# Designing a nanobody against Fulvivirga shikimate kinase

Target, shikimate kinase from Fulvivirga: MRLPDKVILIGMPGSGKTTLGKQIAESLSLPFFDLDSIIESSAGKSIKSIFEDEGEEYFRKVESEAVKKFLSDHSKFIMSSGGGTPCFFDNMDRMVEVATVVFIDVPETTLVDRLHTTNITERPLLSGVGLTEKIKNTLYKRRVFYEKAHFTITGTNISSSEVMRLLEKEA

Starting nanobody (VHH): QVQLVESGGGLVQSGDSLRLSCTASGRPISLFRTGWYRQAPGKRRELVADINFARIIYYADSVKGRFTISRDNTKDTVYLQMNSLKPEDTAVYYCNADNGYDFEGYWGKGTQVTVSS

Modelled complex:
């Protein structure tokens, strides 16, 4: 069976998309791309800085243009998208038309644990009590978009081998 | 550097209305997803309502039809109109603003709402 050569990983922040994407790309000898890193390189500043300076509406427009350009410029890839990328404009429609889209569905409790740890190590937690509810509500709102993916893999510790086996079975 | 100041809380009777306001300073409120959370004694802080940059609104099931969130970008203020208040609505109400990307955000100090029977 032939594995696809255009794969996009989607899912919440903390799902491990970037790590999985790098591992899959190495295994398949395909180039790996992180959409957020592409946006940051093009803008010359971090996504956090883009939001602080310009706001979410501006960022989502820049993100949508980056999706269009990426899909036009690349013929083989493993790409990890941003957590919100599938949820705005026609981004999800474009991605599913061009590539095999896989939703990395990590339970919210695991997402909370991973993101809480990041917040502790990078900044003081002043609102840690609210983090669980923010993640829960965000995932609830986004799930309808994520489930438009060709494939969904659910689990706490999803391996690149599991993703590749799924892609092979469904090819 | 966003500072959020809530106002409009108080003691009211069941069936009454209150309007909460949250005014942002330091940055325009339009840059954020903004909303209201509440925390009753001994309970977790829960989302009541939020509104994003595209004016897409979410309400918790417990408040649908009774509460209305709105935002005035020219005054940098988000509002929560609370109608048909019940004793179960008693809580500290917190304003929140976050960037919508990585859950990094800001909280106000809260305003007490107490609904007596």
């Amino acid at each position: 069976m032939r594995l696809p050569d255009k794969v996009i990983l989607i899912g919440m922040p903390g799902s491990g998309k970037t790590t999985l994407g790098k591992q899959i790309a190495e295994s398949l000898s395909l180039p790996f791309f992180d959409l957020d890193s592409i946006i940051e390189s093009s803008a010359g500043k971090s996504i956090k800085s883009i939001f602080e300076d310009e706001g979410e509406e501006y960022f989502r427009k820049v993100e949508s243009e980056a999706v269009k350009k990426f899909l036009s410029d690349h013929s083989k890839f493993i790409m990890s998208s941003g957590g919100g990328t599938p949820c705005f404009f026609d981004n999800m429609d474009r991605m599913v038309e061009v590539a095999t889209v896989v939703f990395i569905d990590v339970p919210e409790t695991t997402l909370v644990d991973r993101l809480h740890t990041t917040n502790i190590t990078e900044r003081p937690l002043l609102s840690g009590v609210g983090l669980t509810e923010k993640i829960k509500n965000t995932l609830y709102k986004r799930r309808v978009f994520y489930e438009k993916a060709h494939f969904t893999i659910t689990g706490t510790n999803i391996s690149s081998s599991e993703v590749m086996r799924l892609l092979e079975k469904e090819a | 550097q966003v500072q959020l100041v809530e106002s409009g809380g108080g003691l009211v009777q069941s069936g009454d209305s209150l309007r909460l306001s949250c005014t942002a300073s330091g940055r325009p409120i339009s840059l954020f997803r903004t909303g209201w959370y509440r925390q009753a004694p001994g309970k977790r802080r829960e989302l009541v309502a939020d509104i994003n940059f595209a004016r897409i609104i979410y309400y918790a099931d417990s408040v649908k039809g009774r509460f209305t969130i709105s935002r005035d970008n020219t005054k940098d203020t988000v509002y929560l109109q609370m109608n048909s208040l019940k004793p179960e609505d008693t809580a500290v109400y917190y304003c929140n603003a976050d960037n919508g990307y990585d859950f990094e955000g800001y909280w106000g100090k809260g305003t007490q709402v107490t609904v007596s029977s």

The site had an acidic stretch from target E52 to E57, lysines at 48, 134 and 141, and several nonpolar patches. The binder's CDR1 met target E52, its CDR2 lay by target F88 and K141, and its CDR3 reached from target I47 to L131. Numbering is sequential along each chain, with no antibody scheme applied.

All structures and changes in binding were predicted by computation, and none was confirmed by measurement. Each round mutated the baseline, meaning the best design so far.

## 1. G100R

The G100R variant was predicted to bind less tightly than the baseline. Binder G100, in CDR3, had only grazed target F51, E56, R60 and R142. The variant could not be placed reliably, so its contacts offered no explanation. A long cation may have been hard to fit beside two target arginines.

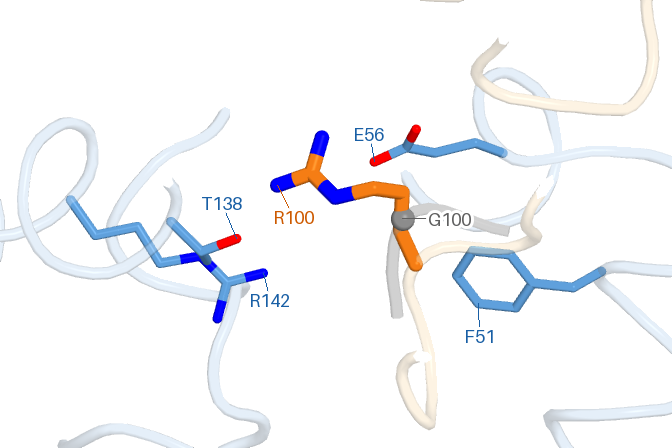
G100R with target F51, E56, T138 and R142, showing the old side chain in gray, the new one in orange and the target in blue. The close-ups each come from a single predicted structure, whose polar contacts are dashed; the text goes by what most predictions agree on, which may be fewer bonds.

## 2. G100T

G100T made predicted binding stronger and was carried forward. Where glycine had made little contact, threonine hydrogen-bonded to target E56 and R60 and packed against E56, while its backbone bonded to target R142. A short, neutral side chain with a hydroxyl probably suited this spot because it could partner both charges. Elsewhere, binder R27 gained a salt bridge to target D53.

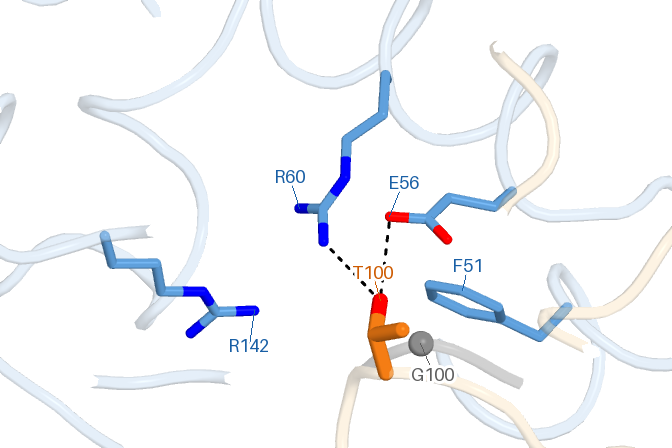
G100T with target F51, E56, R60 and R142.

## 3. I56F

With I56F, the predicted ranking fell below the baseline. Binder I56, in CDR2, had made no lasting contact, whereas phenylalanine packed against target F88. Binder Y58 gained a hydrogen bond to target N137, and binder Y106 lost one to target E52. These changes did not clearly explain the decline, and the mutation was dropped.

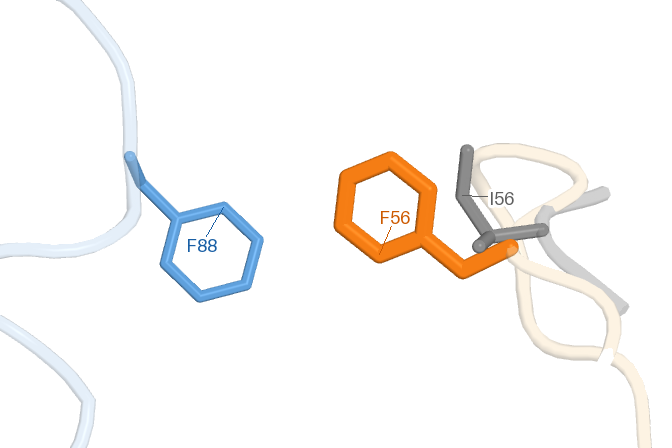
I56F with target F88.

## 4. R27I/F103E

The R27I/F103E variant was expected to bind far less tightly than the baseline, and no reliable complex emerged. Binder R27 had bonded to the target E52 backbone and paired with target D53. Binder F103, in CDR3, had nestled against target L115, L131, K134, I135 and T138. Isoleucine could not replace those polar bonds, and glutamate probably suited the largely greasy patch poorly, but the two effects could not be separated.

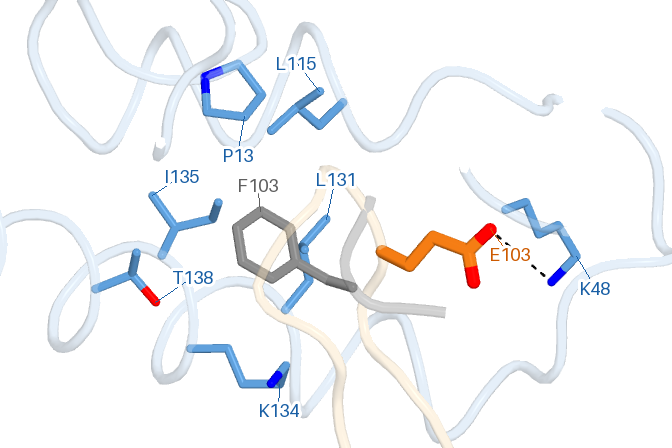
F103E with target P13, K48, L115, L131, K134, I135 and T138.

## 5. R27K/N99D

R27K/N99D weakened predicted binding. In CDR1, lysine kept the charge but only brushed target E52, losing both of arginine's polar links. In CDR3, aspartate kept asparagine's packing on target F51 and added a salt bridge to target K48. Binder N96 and Y106 also lost hydrogen bonds. The losses may have outweighed the new bridge, though neither mutation was tested alone.

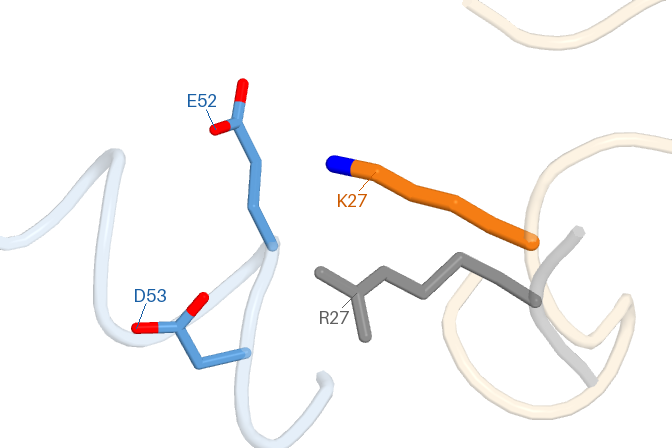
R27K with target E52 and D53.

## 6. Y58Q

With Y58Q, the design ranked alongside the baseline in predicted binding and was not adopted. The CDR2 tyrosine had rested on target N137 and K141, which glutamine scarcely reached. Binder D50 also lost its salt bridge to target K141. The ring therefore seemed to contribute little.

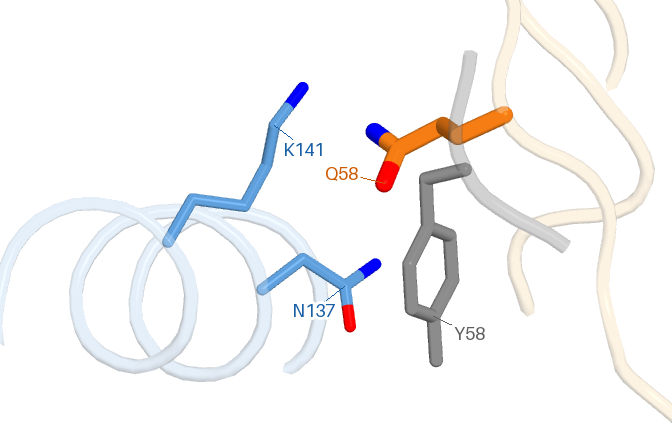
Y58Q with target N137 and K141.

## 7. Y101G

The Y101G variant was predicted to bind far less tightly than the baseline. Binder Y101, in CDR3, had covered target I47 and F51, and the glycine variant had no dependable placement. Removing the ring probably sacrificed nonpolar packing and may also have loosened the loop.

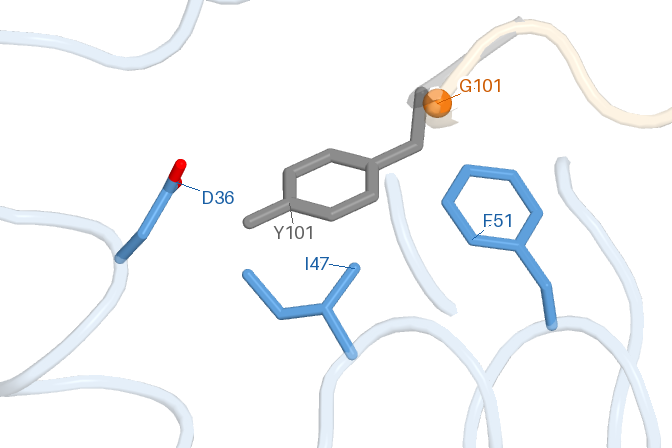
Y101G with target D36, I47 and F51.

## 8. N52E/I56F

N52E/I56F strengthened computed binding, and both mutations entered the baseline. Neither original CDR2 residue had held a steady contact. The new binder E52 formed a salt bridge with target K141, despite lying near the like-charged target E56, while binder F56 just skimmed target F88. Since I56F alone had fared worse on the same baseline, the glutamate appeared responsible for the gain, at least in this pairing.

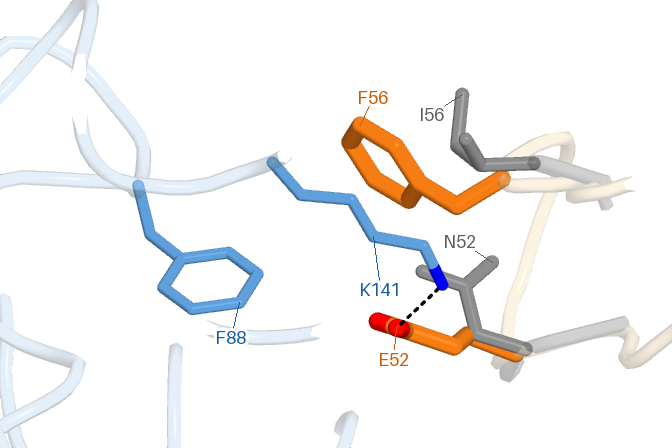
N52E/I56F with target F88 and K141.

## 9. L31Y

With L31Y, the predicted ranking rose above the baseline, and the mutation was kept. The CDR1 leucine had lain against target E54 and G55. Tyrosine spanned target E52 through G55, hydrogen-bonded to the target D53 backbone and made a backbone-to-backbone bond with target E56. A broad ring with a polar tip plausibly matched this exposed turn. Binder Y106 also regained its bond to target E52.

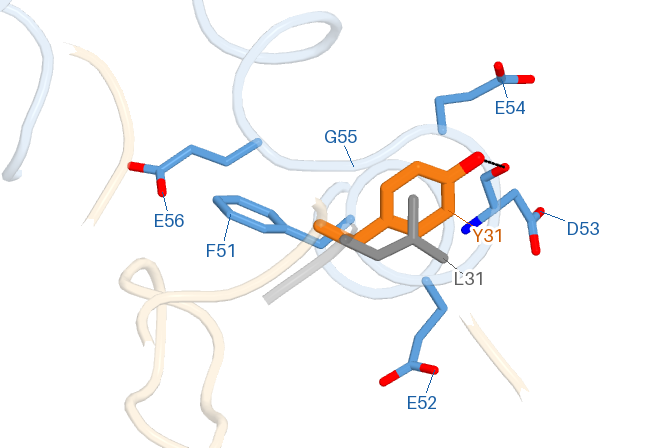
L31Y with target F51, E52, D53, E54, G55 and E56.

## 10. Y31K

The Y31K variant was expected to bind less tightly than the baseline. Lysine retained the bond to the target D53 backbone, but its packing shrank to target E54 and G55, and the backbone bond to target E56 disappeared. It formed no salt bridge despite its acidic neighbors. As with leucine, narrower coverage seemed to be the cost.

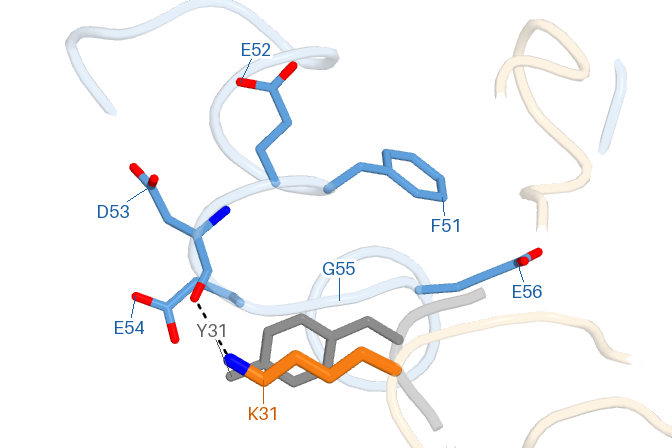
Y31K with target F51, E52, D53, E54, G55 and E56.

## 11. R33H

R33H made predicted binding much weaker. Binder R33, in CDR1, had hydrogen-bonded to target T138 while sitting close to the positive target K141. The shorter histidine lost that bond and made only glancing contact with target E56 and K141. The salt bridge from binder E52 to target K141 vanished too, as did some packing by binder Y31 and F103. Arginine may have organized the surrounding contacts, outweighing any repulsion.

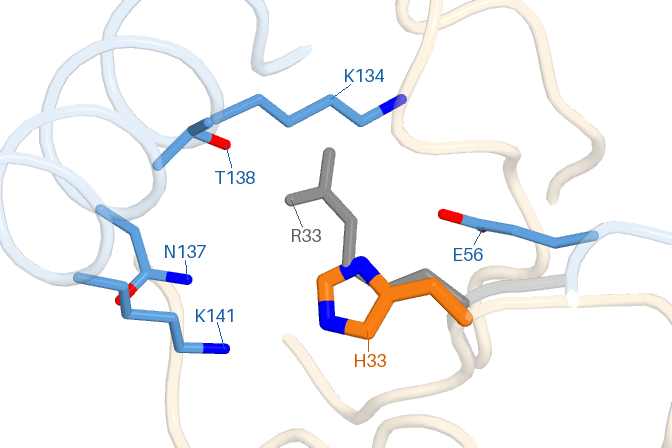
R33H with target E56, K134, N137, T138 and K141.

## 12. Y58W

With Y58W, the design ranked level with the baseline in predicted binding and was set aside. Tyrosine now lay only against target N137, and tryptophan extended the contact to target K141. Extra surface against these polar side chains apparently added little.

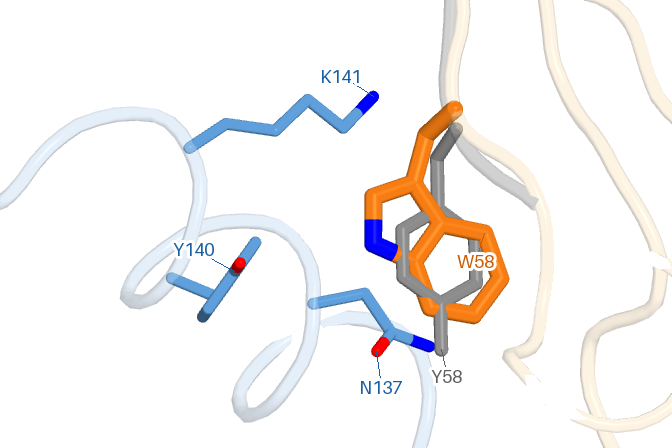
Y58W with target N137, Y140 and K141.

## 13. R27K/N96W

The R27K/N96W variant was predicted to bind less tightly than the baseline. This time lysine preserved arginine's bond to the target E52 backbone. At the base of CDR3, tryptophan replaced asparagine's hydrogen bond to target K134 with packing, and binder Y37 lost its contact with that lysine. Binder D50 and Y106 lost hydrogen bonds as well. Crowding around target K134 was plausible, but R27K could have contributed.

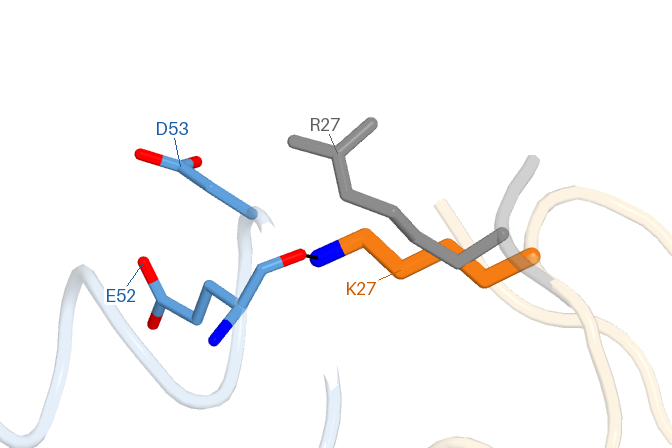
R27K with target E52 and D53.

## 14. F56M/Y58G

F56M/Y58G left predicted binding about the same, and the baseline stood. Binder F56 had by now settled against target F88, K141 and F145, and methionine kept the first two contacts. Glycine gave up tyrosine's packing on target N137 and merely grazed target K141. Neither ring seemed essential, although opposing effects could have canceled.

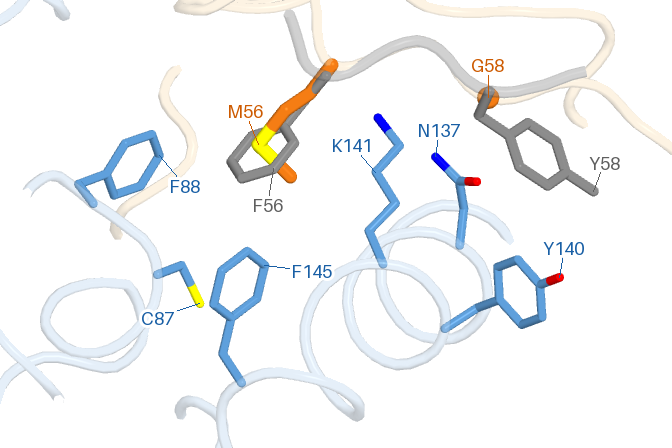
F56M/Y58G with target C87, F88, N137, Y140, K141 and F145.

## 15. T100M

With T100M, the predicted ranking dropped below the baseline. Methionine kept the backbone bond to target R142 and packed against target E56, but lost threonine's hydrogen bonds to target E56 and R60. Together with the glycine and arginine variants, this suggested a preference for a compact polar group.

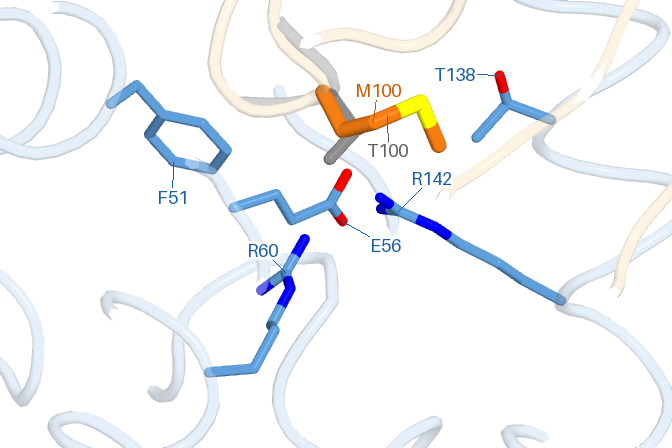
T100M with target F51, E56, R60, T138 and R142.

## 16. I57T/D98N

The I57T/D98N variant was expected to bind less tightly than the baseline. In CDR2, threonine lost isoleucine's faint contact with target K141. In CDR3, asparagine still lay against target K134 but lacked aspartate's salt bridge, and binder N96 lost its bond to the same lysine. Binder F56 also left target F145. The missing charge was a likely cause, though it was not isolated.

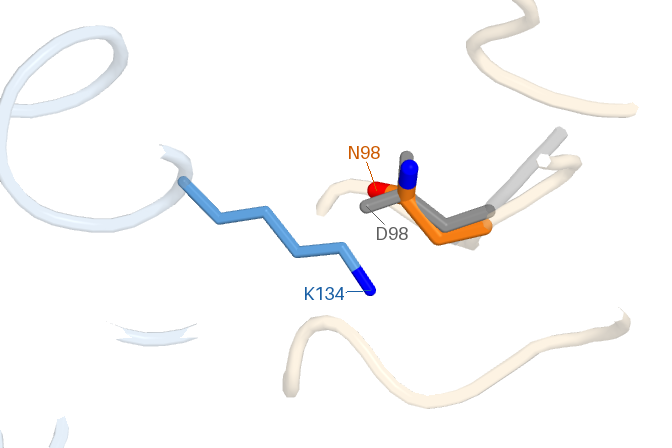
D98N with target K134.

## The final design

The best design came from round 9 and carried L31Y/N52E/I56F/G100T. It ranked far above the start in predicted binding, with a confidently modeled interface.

Final sequence: QVQLVESGGGLVQSGDSLRLSCTASGRPISYFRTGWYRQAPGKRRELVADIEFARFIYYADSVKGRFTISRDNTKDTVYLQMNSLKPEDTAVYYCNADNTYDFEGYWGKGTQVTVSS

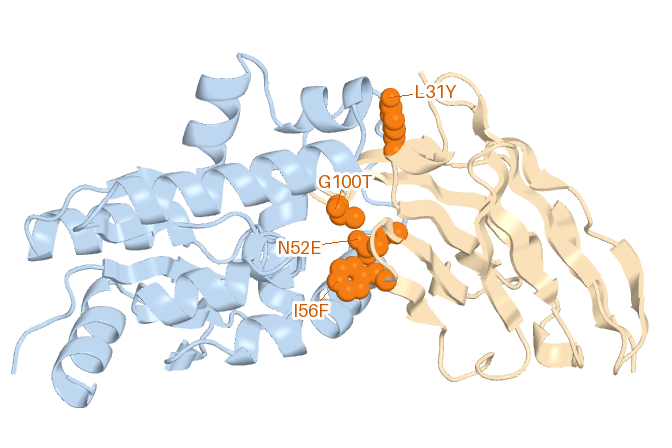
The final complex, with the target in pale blue, the binder in pale orange and the side chains that differ from the start as orange spheres.

## What this target wants

The predictions favored a small hydroxyl-bearing residue at binder 100, between target E56 and R60, and a broad aromatic at binder 31, across target E52 to G55. They also favored tyrosine at binder 101 on target I47 and F51, arginine at binder 33 by target T138 and, alongside F56, glutamate at binder 52 facing target K141.

Paired mutations gave more tentative support to keeping binder F103 on the nonpolar patch, N96 and D98 around target K134, and R27 by target E52. Binder 58 tolerated very different side chains.

The predictions argued against long side chains at binder 100, lysine at 31, histidine at 33, glycine at 101 and, less certainly, a negative charge at 103. Added packing alone was no guarantee of a predicted gain, since each improvement also brought a new hydrogen bond or salt bridge.